# Fitting a minibinder to an IstB-like ATP-binding protein

The target is an IstB-like ATP-binding domain-containing protein. Its site consists mainly of helices near the N-terminus and an adjoining loop, and the binder is a three-helix miniprotein of 71 residues.

Target sequence: MKSLSDVIHANPAWERLMEKAKQSEEALYRHELISELLDKFPDEKFDISQLYEYRDTNISCKTCRGLESCSNFFPGHRMTVVEEKGFRPHLTYSPCDYQKSHAYQRKTKSLIKSQFVPEHILNSTFETMEKDAYRIEAIKAAITFCLNFERGETTRGLYLFGQFGVGKSAIAGAMTQELAKRGVDVLMVYVPDFLMEIKASIETGGMEQKLEALKTVSVLILDDMGAEAITAWTRDEVLGPILQSRMEKLPTIYTSNLTLSELTDHLANAKNERQPNYRNAARVMERIEPFVDFCEVKGRNRRRNQKQVSN

Starting binder: DYRGYFLYILSQQAAIMMEKGITSEEPIDLFEEFMNILDAIDESDDDDEAARIKAYKRAHKVATILRILIS

Computed backbone of the complex, before any changes:
Amino acid sequence: MKSLSDVIHANPAWERLMEKAKQSEEALYRHELISELLDKFPDEKFDISQLYEYRDTNISCKTCRGLESCSNFFPGHRMTVVEEKGFRPHLTYSPCDYQKSHAYQRKTKSLIKSQFVPEHILNSTFETMEKDAYRIEAIKAAITFCLNFERGETTRGLYLFGQFGVGKSAIAGAMTQELAKRGVDVLMVYVPDFLMEIKASIETGGMEQKLEALKTVSVLILDDMGAEAITAWTRDEVLGPILQSRMEKLPTIYTSNLTLSELTDHLANAKNERQPNYRNAARVMERIEPFVDFCEVKGRNRRRNQKQVSN
Amino acid sequence: DYRGYFLYILSQQAAIMMEKGITSEEPIDLFEEFMNILDAIDESDDDDEAARIKAYKRAHKVATILRILIS
Repeated sequence: MKSLSDVIHANPAWERLMEKAKQSEEALYRHELISELLDKFPDEKFDISQLYEYRDTNISCKTCRGLESCSNFFPGHRMTVVEEKGFRPHLTYSPCDYQKSHAYQRKTKSLIKSQFVPEHILNSTFETMEKDAYRIEAIKAAITFCLNFERGETTRGLYLFGQFGVGKSAIAGAMTQELAKRGVDVLMVYVPDFLMEIKASIETGGMEQKLEALKTVSVLILDDMGAEAITAWTRDEVLGPILQSRMEKLPTIYTSNLTLSELTDHLANAKNERQPNYRNAARVMERIEPFVDFCEVKGRNRRRNQKQVSN
Repeated sequence: DYRGYFLYILSQQAAIMMEKGITSEEPIDLFEEFMNILDAIDESDDDDEAARIKAYKRAHKVATILRILIS
């Protein structure tokens, strides 16, 4: 098992890179933009990474040609100093003029939509999430998806498989926050309650408007797939069409306590059918399985961690 | 030019990982990848700006994932 010390010791570049880091930091504090900032706020201690971005984004934005060519790590934003009476001055990202025009007017909060998902799940972030050895691989896969997403290019989603209470929904919730920060619209639905709501709306009309959001959102998250009381109608006339419109075009994220094989069995055993329908289950699974990367969320059952005394 | 930014981040992530006693394979592999990207940037020809921008974007993704995993 390699350690961090082994990695550093084995690489002859480490000392050279650290010497350059020291020289770069010394040059940072001599830079005109930084010295002016520090002279204006002599009692403040700013984060060094933010000072780098303050210098670098304020330089790069002077020659900016628009959002399409923006080289900033947070596109359309630059590091700025904020002064408010009663609060300490601090550095934060602020939208540039290009971002402030039409594209920025869409609010980040409006990019996250949910149906039947608890607020604490939606407020999950990768930063606050425990990084235990059991699920760190799944967390990495979820972050990587969010960072690599490009509308019109990304068509594969994730299938987050794991036992009850291992944190699948929290990982999915953190994905919504990360995607929205990157300007990506995302809809997360709790599948059992959504399907009950759709069934209840058969006679009222308006079901097509409810379904259109799921068909067209850049990233759809179907939480707790396989926990619903599936019927032939919801399998074939709700799930099927949603997934058909998305396959090969837009990624779908699933959380489930069922393997893909177990999900097939679940879909085949619709509550209101006399016999299993594996043909129609396979039709739905053909719209899922080829378009996801299977990702196991390992770990202890977090809901039962301290309370279980059974053998 | 993001050379200084990433060199500072590399140093800080090493310090955090040492302080926290990180032993998991995923953050250690990401740290090694991050260091190798920066080594390659440091040794690269300055004339190929498109390649450098691509390398910095890759460095940013790796550094971001690593920061989150060790947070």

At the start, binder helix 1 lies across target Trp14, Leu17, Met18 and Tyr52 and reaches the loop at Phe73. Helix 2 follows the target from Lys2 to Lys20, mixing hydrophobic packing with salt bridges. Helix 3 mostly meets a separate patch around target Lys140, Ile143 and Leu147.

All structures here are computer models, and every effect on binding is predicted from them rather than measured. Mutations are always in the binder, and each mutant is built on and compared with the best design so far.

## The Phe73 loop and the N-terminal helices

The first mutant changes Tyr2 to His, Arg3 to Glu, Phe6 to Leu and Lys57 to Arg. The set is predicted to be advantageous and is carried forward. His2 gives up the tyrosine's contact with target Asp56, stays against Phe73 and hydrogen-bonds to the Ser71 backbone. Leu6 keeps its predecessor's contact with target Phe73. Two previously unengaged positions join in: Glu3 forms a salt bridge with target Lys20, and Arg57 bonds to the backbone of target Cys70. The new polar contacts plausibly explain the gain, though no single mutation can be credited.

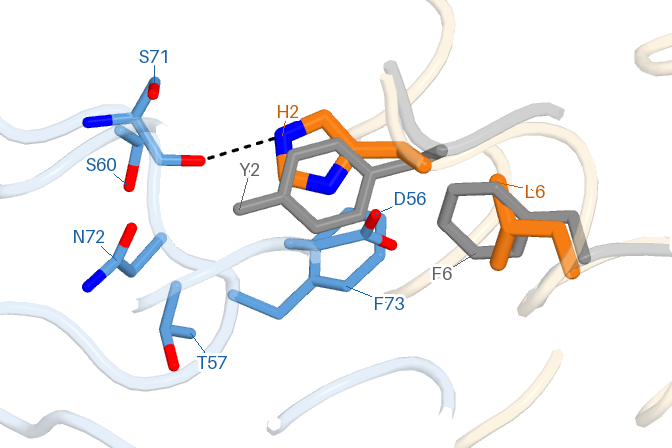
Tyr2 to His and Phe6 to Leu, with old side chains in gray, new ones in orange and target residues, including Asp56, Ser71 and Phe73, in blue. In every panel, a dashed line is a polar contact in that particular model; only those that persist from model to model count as bonds in the text.

Changing Gly4 to Phe and Phe31 to Trp is predicted to be severely damaging. Gly4 only grazes target Ser24 and Tyr52, whereas Phe4 presses on both and on Lys20. Trp31 keeps target Leu4, Ile8 and Trp14 and adds Val7. Elsewhere, binder Leu10 loses target Met18, which suggests that the added bulk disturbs the existing fit.

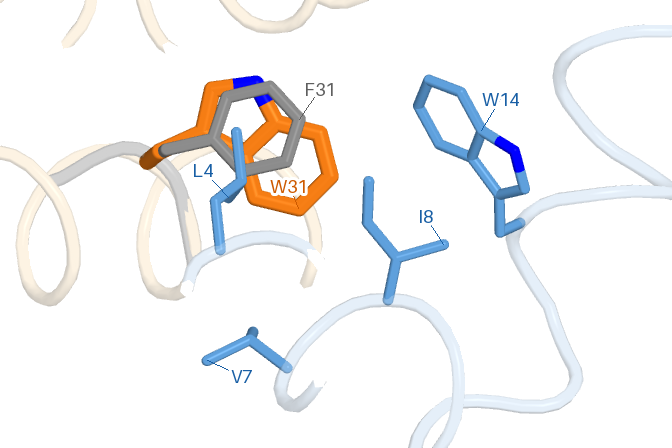
Phe31 to Trp among target Leu4, Val7, Ile8 and Trp14.

With Leu6 to Phe and His60 to Phe, the predicted effect is negative. Both positions still touch target Phe73, and Phe60 also reaches target Phe74, but binder His2 and Arg57 lose their contacts with target Ser71. Two phenyl rings may crowd this loop at the expense of its polar contacts.

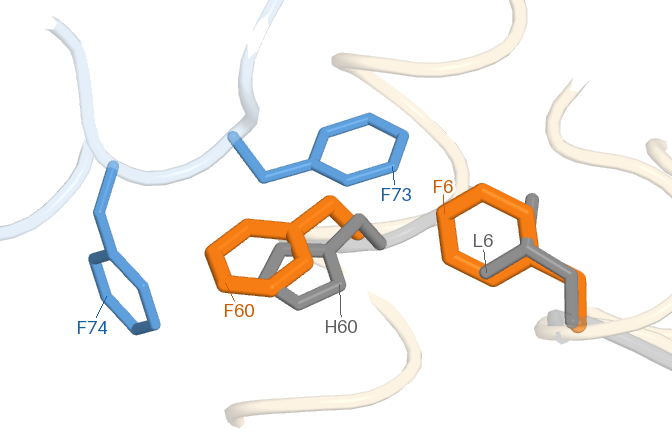
His60 to Phe and Leu6 to Phe beside target Phe73 and Phe74.

Glu32 to Phe with Glu43 to Phe is predicted to be tolerated, with no gain, and is not kept. The glutamates' salt bridges to target Lys2 and Arg16 disappear. Phe32 spreads over target Leu4, Val7, Ile8 and Asn11, while Phe43 finds no stable partner. New hydrophobic packing may roughly repay the lost charge pairs.

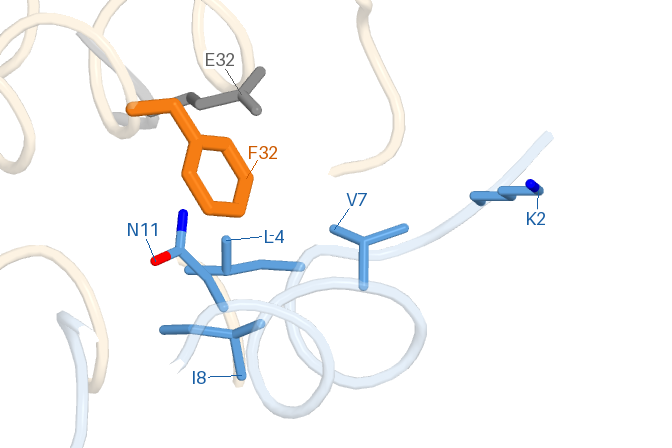
Glu32 to Phe near target Lys2, Leu4, Val7, Ile8 and Asn11.

## The hydrophobic centre and its charged rim

Mutating Tyr5 to Phe and Leu10 to Gly is expected to hurt. Phe5 retains the tyrosine's target partners, Ser49, Tyr52, Glu53 and Phe73, but Gly10 has no side chain to cover target Trp14 and Met18 as leucine does. Glycine also tends to destabilize helices, so position 10 is the likelier cause.

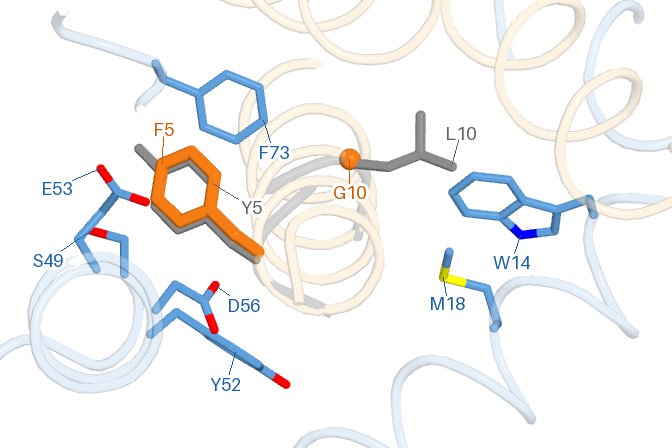
Tyr5 to Phe and Leu10 to Gly with target Trp14, Met18, Tyr52 and Phe73.

Asp29 to Asn and Glu32 to Asp together leave the prediction essentially unchanged and are not adopted. Both positions lose their salt bridges to target Lys2, although the shorter Asp32 still touches target Val7. Those bridges probably contribute little, as is common for charge pairs near a flexible chain end.

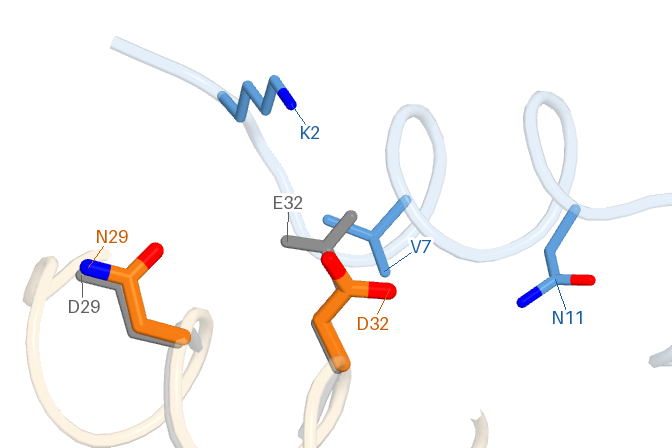
Glu32 to Asp and Asp29 to Asn near target Lys2, Val7 and Asn11.

A mutant carrying Leu7 to Phe and Asp42 to Leu is less likely to bind, by the model. Phe7 meets the same target residues as leucine: Leu17, Lys20 and Ala21. Leu42 rests against target Arg16 and Lys20 but cannot replace the aspartate's salt bridges to them. Binder His2 also leaves the target loop, despite new hydrogen bonds nearby. Either the lost charge or a shift caused by the larger ring could be responsible.

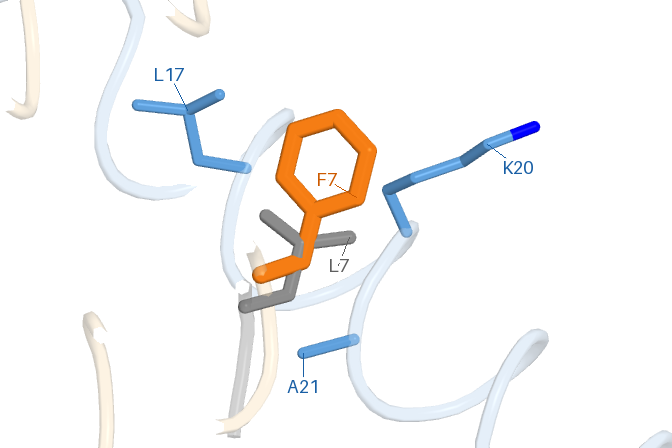
Leu7 to Phe against target Leu17, Lys20 and Ala21.

For Met18 to Ser with Asp29 to Glu, the predicted effect is neutral, and the best design so far stands. Ser18 only brushes target Leu4, where methionine makes fuller contact, and Glu29 drops the bridge to target Lys2. Either these contacts are dispensable, or new ones from binder Glu25 and Glu26 compensate.

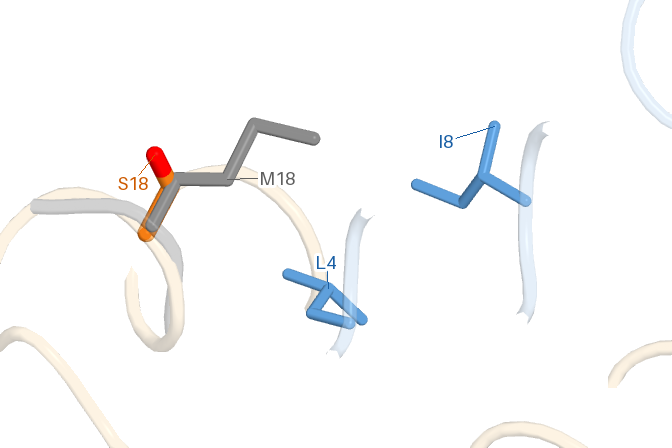
Met18 to Ser beside target Leu4 and Ile8.

Changing Asp1 to Ser and Met35 to Leu is expected to help, and both are kept. Position 1 remains at the fringe, near target Asp56. Leu35 holds target Asn11 and Trp14 but releases Val7, which binder Phe31 now touches. The contacts offer no clear explanation, though leucine's lower flexibility or the removal of an acid near another acid might contribute.

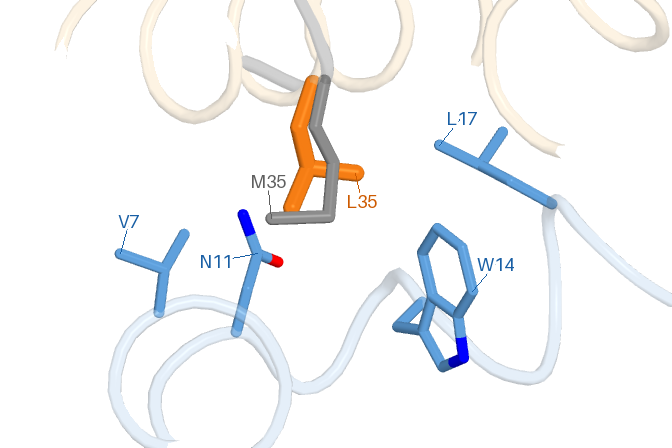
Met35 to Leu among target Val7, Asn11, Trp14 and Leu17.

Tyr8 to Phe with Ile53 to Thr is predicted to be tolerated but is not carried forward. Phe8 sits on target Ile48, Ser49 and Tyr52 just as tyrosine does, so the hydroxyl seems unnecessary. The smaller Thr53 largely withdraws from target Ser71, at no apparent cost.

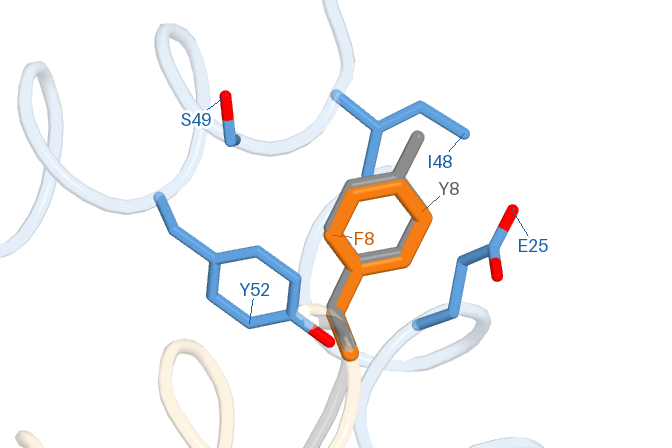
Tyr8 to Phe with target Glu25, Ile48, Ser49 and Tyr52.

Pairing Leu7 to Phe with Arg57 to Asn has a negative predicted effect. Phe7 again gains no partners over leucine, and Asn57 loses the arginine's hydrogen bonds to the backbone of target Cys70 and Asn72. Binder His2 leaves the loop, and binder Glu3 loses its bridge to target Lys20. Both Phe7 mutants displace His2, which casts suspicion on the ring, although neither tests it alone.

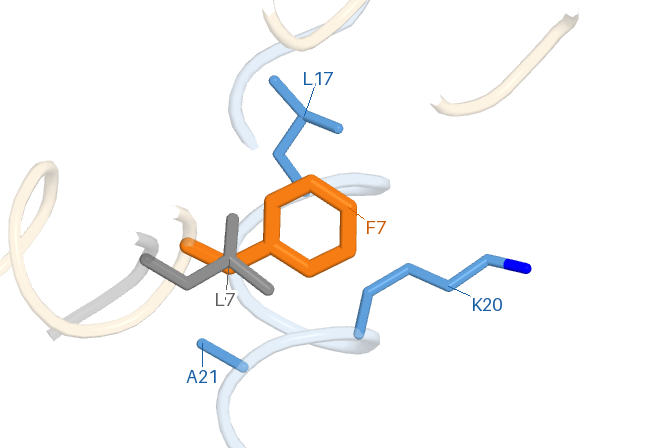
Leu7 to Phe beside target Leu17, Lys20 and Ala21.

With Ser1 to Arg and Leu10 to Glu, the design is far less likely to bind, by the model. No reliable placement of the binder emerges, so the new contacts cannot be described. Leu10 normally covers target Trp14 and Met18, and burying a carboxylate there would probably be costly, though Arg1 may share the blame.

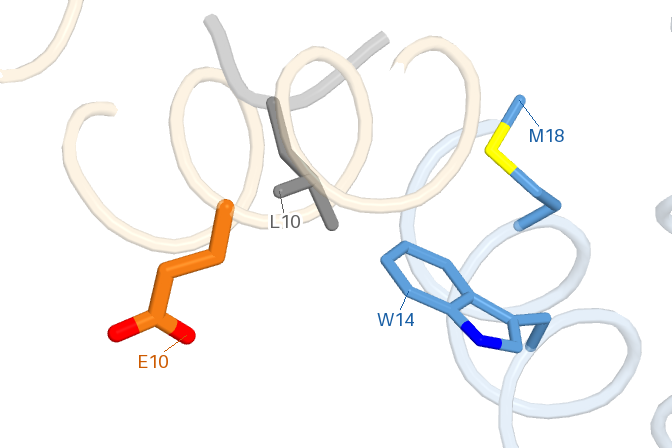
Leu10 to Glu with target Trp14 and Met18.

## The Lys140 patch and the surface around Tyr52 and Phe73

Ile53 to Thr returns alongside Ile65 to Glu. This mutant is predicted to be advantageous and becomes the best design so far. Ile65 lies against target Ile143, Thr144 and Leu147; the glutamate keeps Ile143, hydrogen-bonds to Thr144 and forms a salt bridge with target Lys140. Thr53 makes no lasting contact here, and contacts with target Leu147 and Asn148 fall away. Since Thr53 appeared earlier in a neutral mutant, Glu65 is the likelier contributor, but it is not isolated.

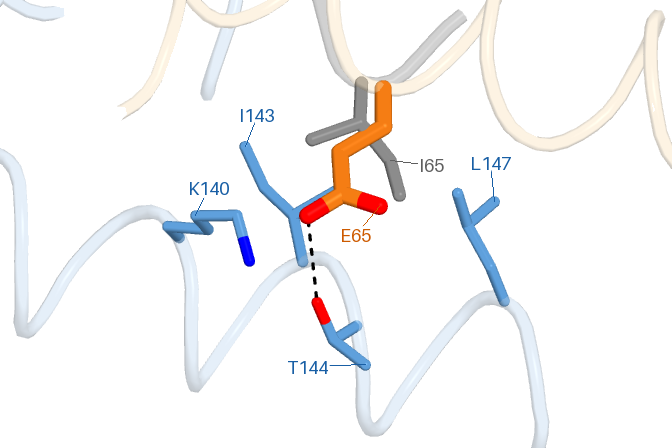
Ile65 to Glu near target Lys140, Ile143, Thr144 and Leu147.

His2 to Thr with Met17 to Trp is expected to hurt badly. Thr2 exchanges the histidine's contacts with target Ser71 and Phe73 for a backbone hydrogen bond to target Asp56. Trp17 touches target Leu4, as methionine does, while binder Phe31 loses target Ile8 and binder Tyr56 loses target Phe73. The interface may be loosening at both ends of helix 1.

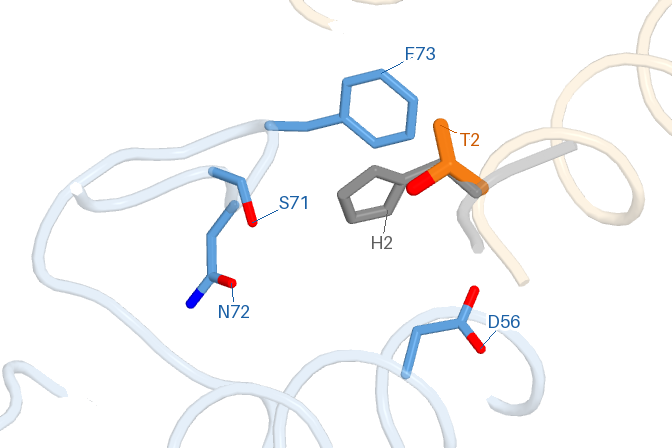
His2 to Thr with target Asp56, Ser71, Asn72 and Phe73.

Mutating Leu6 to Gln and Leu30 to Phe makes little predicted difference, and neither is retained. Gln6 still lies against target Phe73, so this position seems to accept a polar side chain. Phe30 loses the leucine's contact with target Lys140 without an evident penalty.

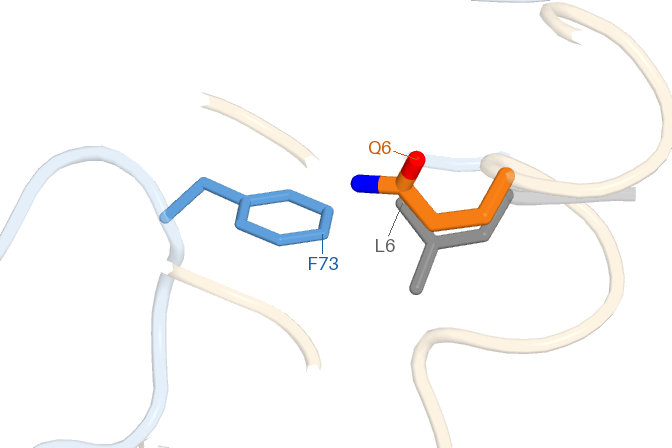
Leu6 to Gln beside target Phe73.

For Asp29 to Glu with Ile68 to Lys, the predicted effect is positive, and both are kept. Glu29 again gives up target Lys2, while Lys68 loses the isoleucine's contacts with target Phe126, Lys131 and Ile143. Neither finds a stable new partner, so the contacts do not explain the improvement.

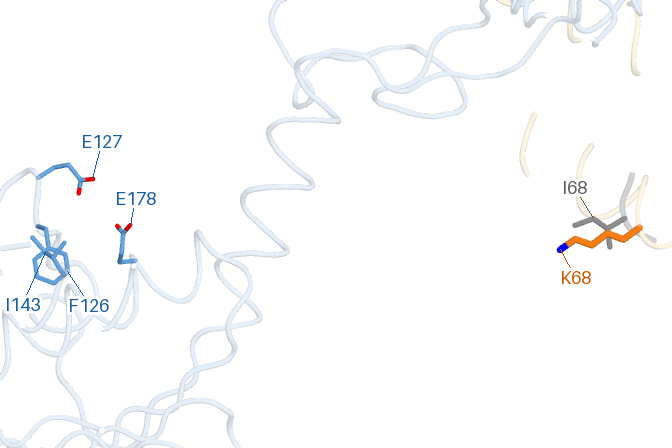
Ile68 to Lys near target Phe126, Glu127, Ile143 and Glu178.

Changing Tyr5 to Asp and Tyr8 to Gln is predicted to be highly damaging. Asp5 hydrogen-bonds to target Ser49, but loses target Phe73 and puts a negative charge near target Glu53. Gln8 keeps target Ile48 and Tyr52 but loses Ser49. Phenylalanine preserves the contacts at both positions, so the loss of the rings, compounded by charge repulsion, is a plausible cause.

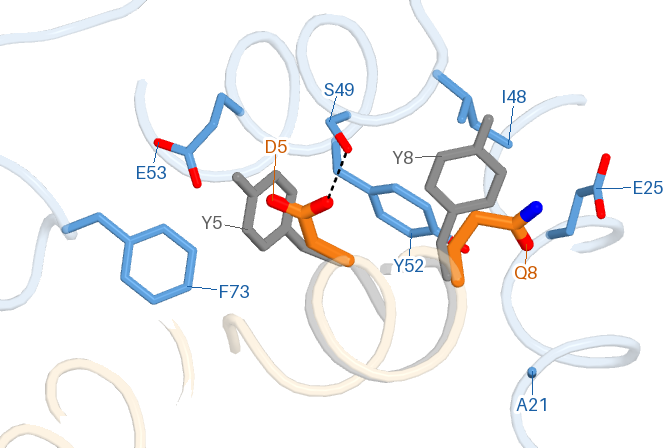
Tyr5 to Asp and Tyr8 to Gln with target Ile48, Ser49, Tyr52, Glu53 and Phe73.

## The interface as a whole

The best design overall is: SHEGYLLYILSQQAAIMMEKGITSEEPIELFEEFLNILDAIDESDDDDEAARTKAYRRAHKVATELRKLIS

It carries Asp1 to Ser, Tyr2 to His, Arg3 to Glu, Phe6 to Leu, Asp29 to Glu, Met35 to Leu, Ile53 to Thr, Lys57 to Arg, Ile65 to Glu and Ile68 to Lys. By the model, it is far more likely to bind than the starting design, and its interface is predicted with confidence. That interface no longer includes the patch around target Lys140, so even the Glu65 salt bridge appears dispensable.

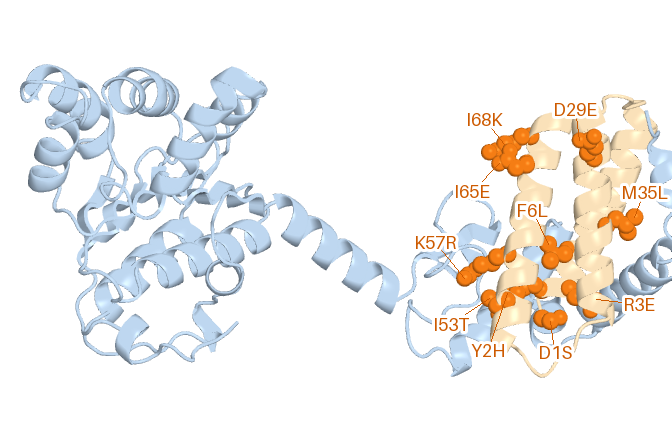
The final complex, with the target pale blue, the binder pale orange and side chains that differ from the start as orange spheres.

The predictions favor a hydrophobic centre with closely matched side-chain sizes: binder Leu7 on target Leu17 and Ala21, Leu10 on target Trp14 and Met18, and Phe31 and Leu35 around target Trp14. They also favor aromatic rings at binder positions 5 and 8, against target Ser49 and Tyr52.

Around that centre, the preferred contacts are polar. Binder His2 and Arg57 hydrogen-bond to the target backbone from Cys70 to Asn72, and acids at binder positions 3, 39 and 42 pair with target Arg16 and Lys20. Bridges to target Lys2 seem optional.

Although these mutations all came in pairs, the predictions argue against glycine or an acid at binder position 10, an acid at position 5, and short polar replacements at positions 2 and 57. They likewise disfavor larger aromatics at positions 4, 7, 17 and 31, where extra bulk comes with lost contacts elsewhere in the interface.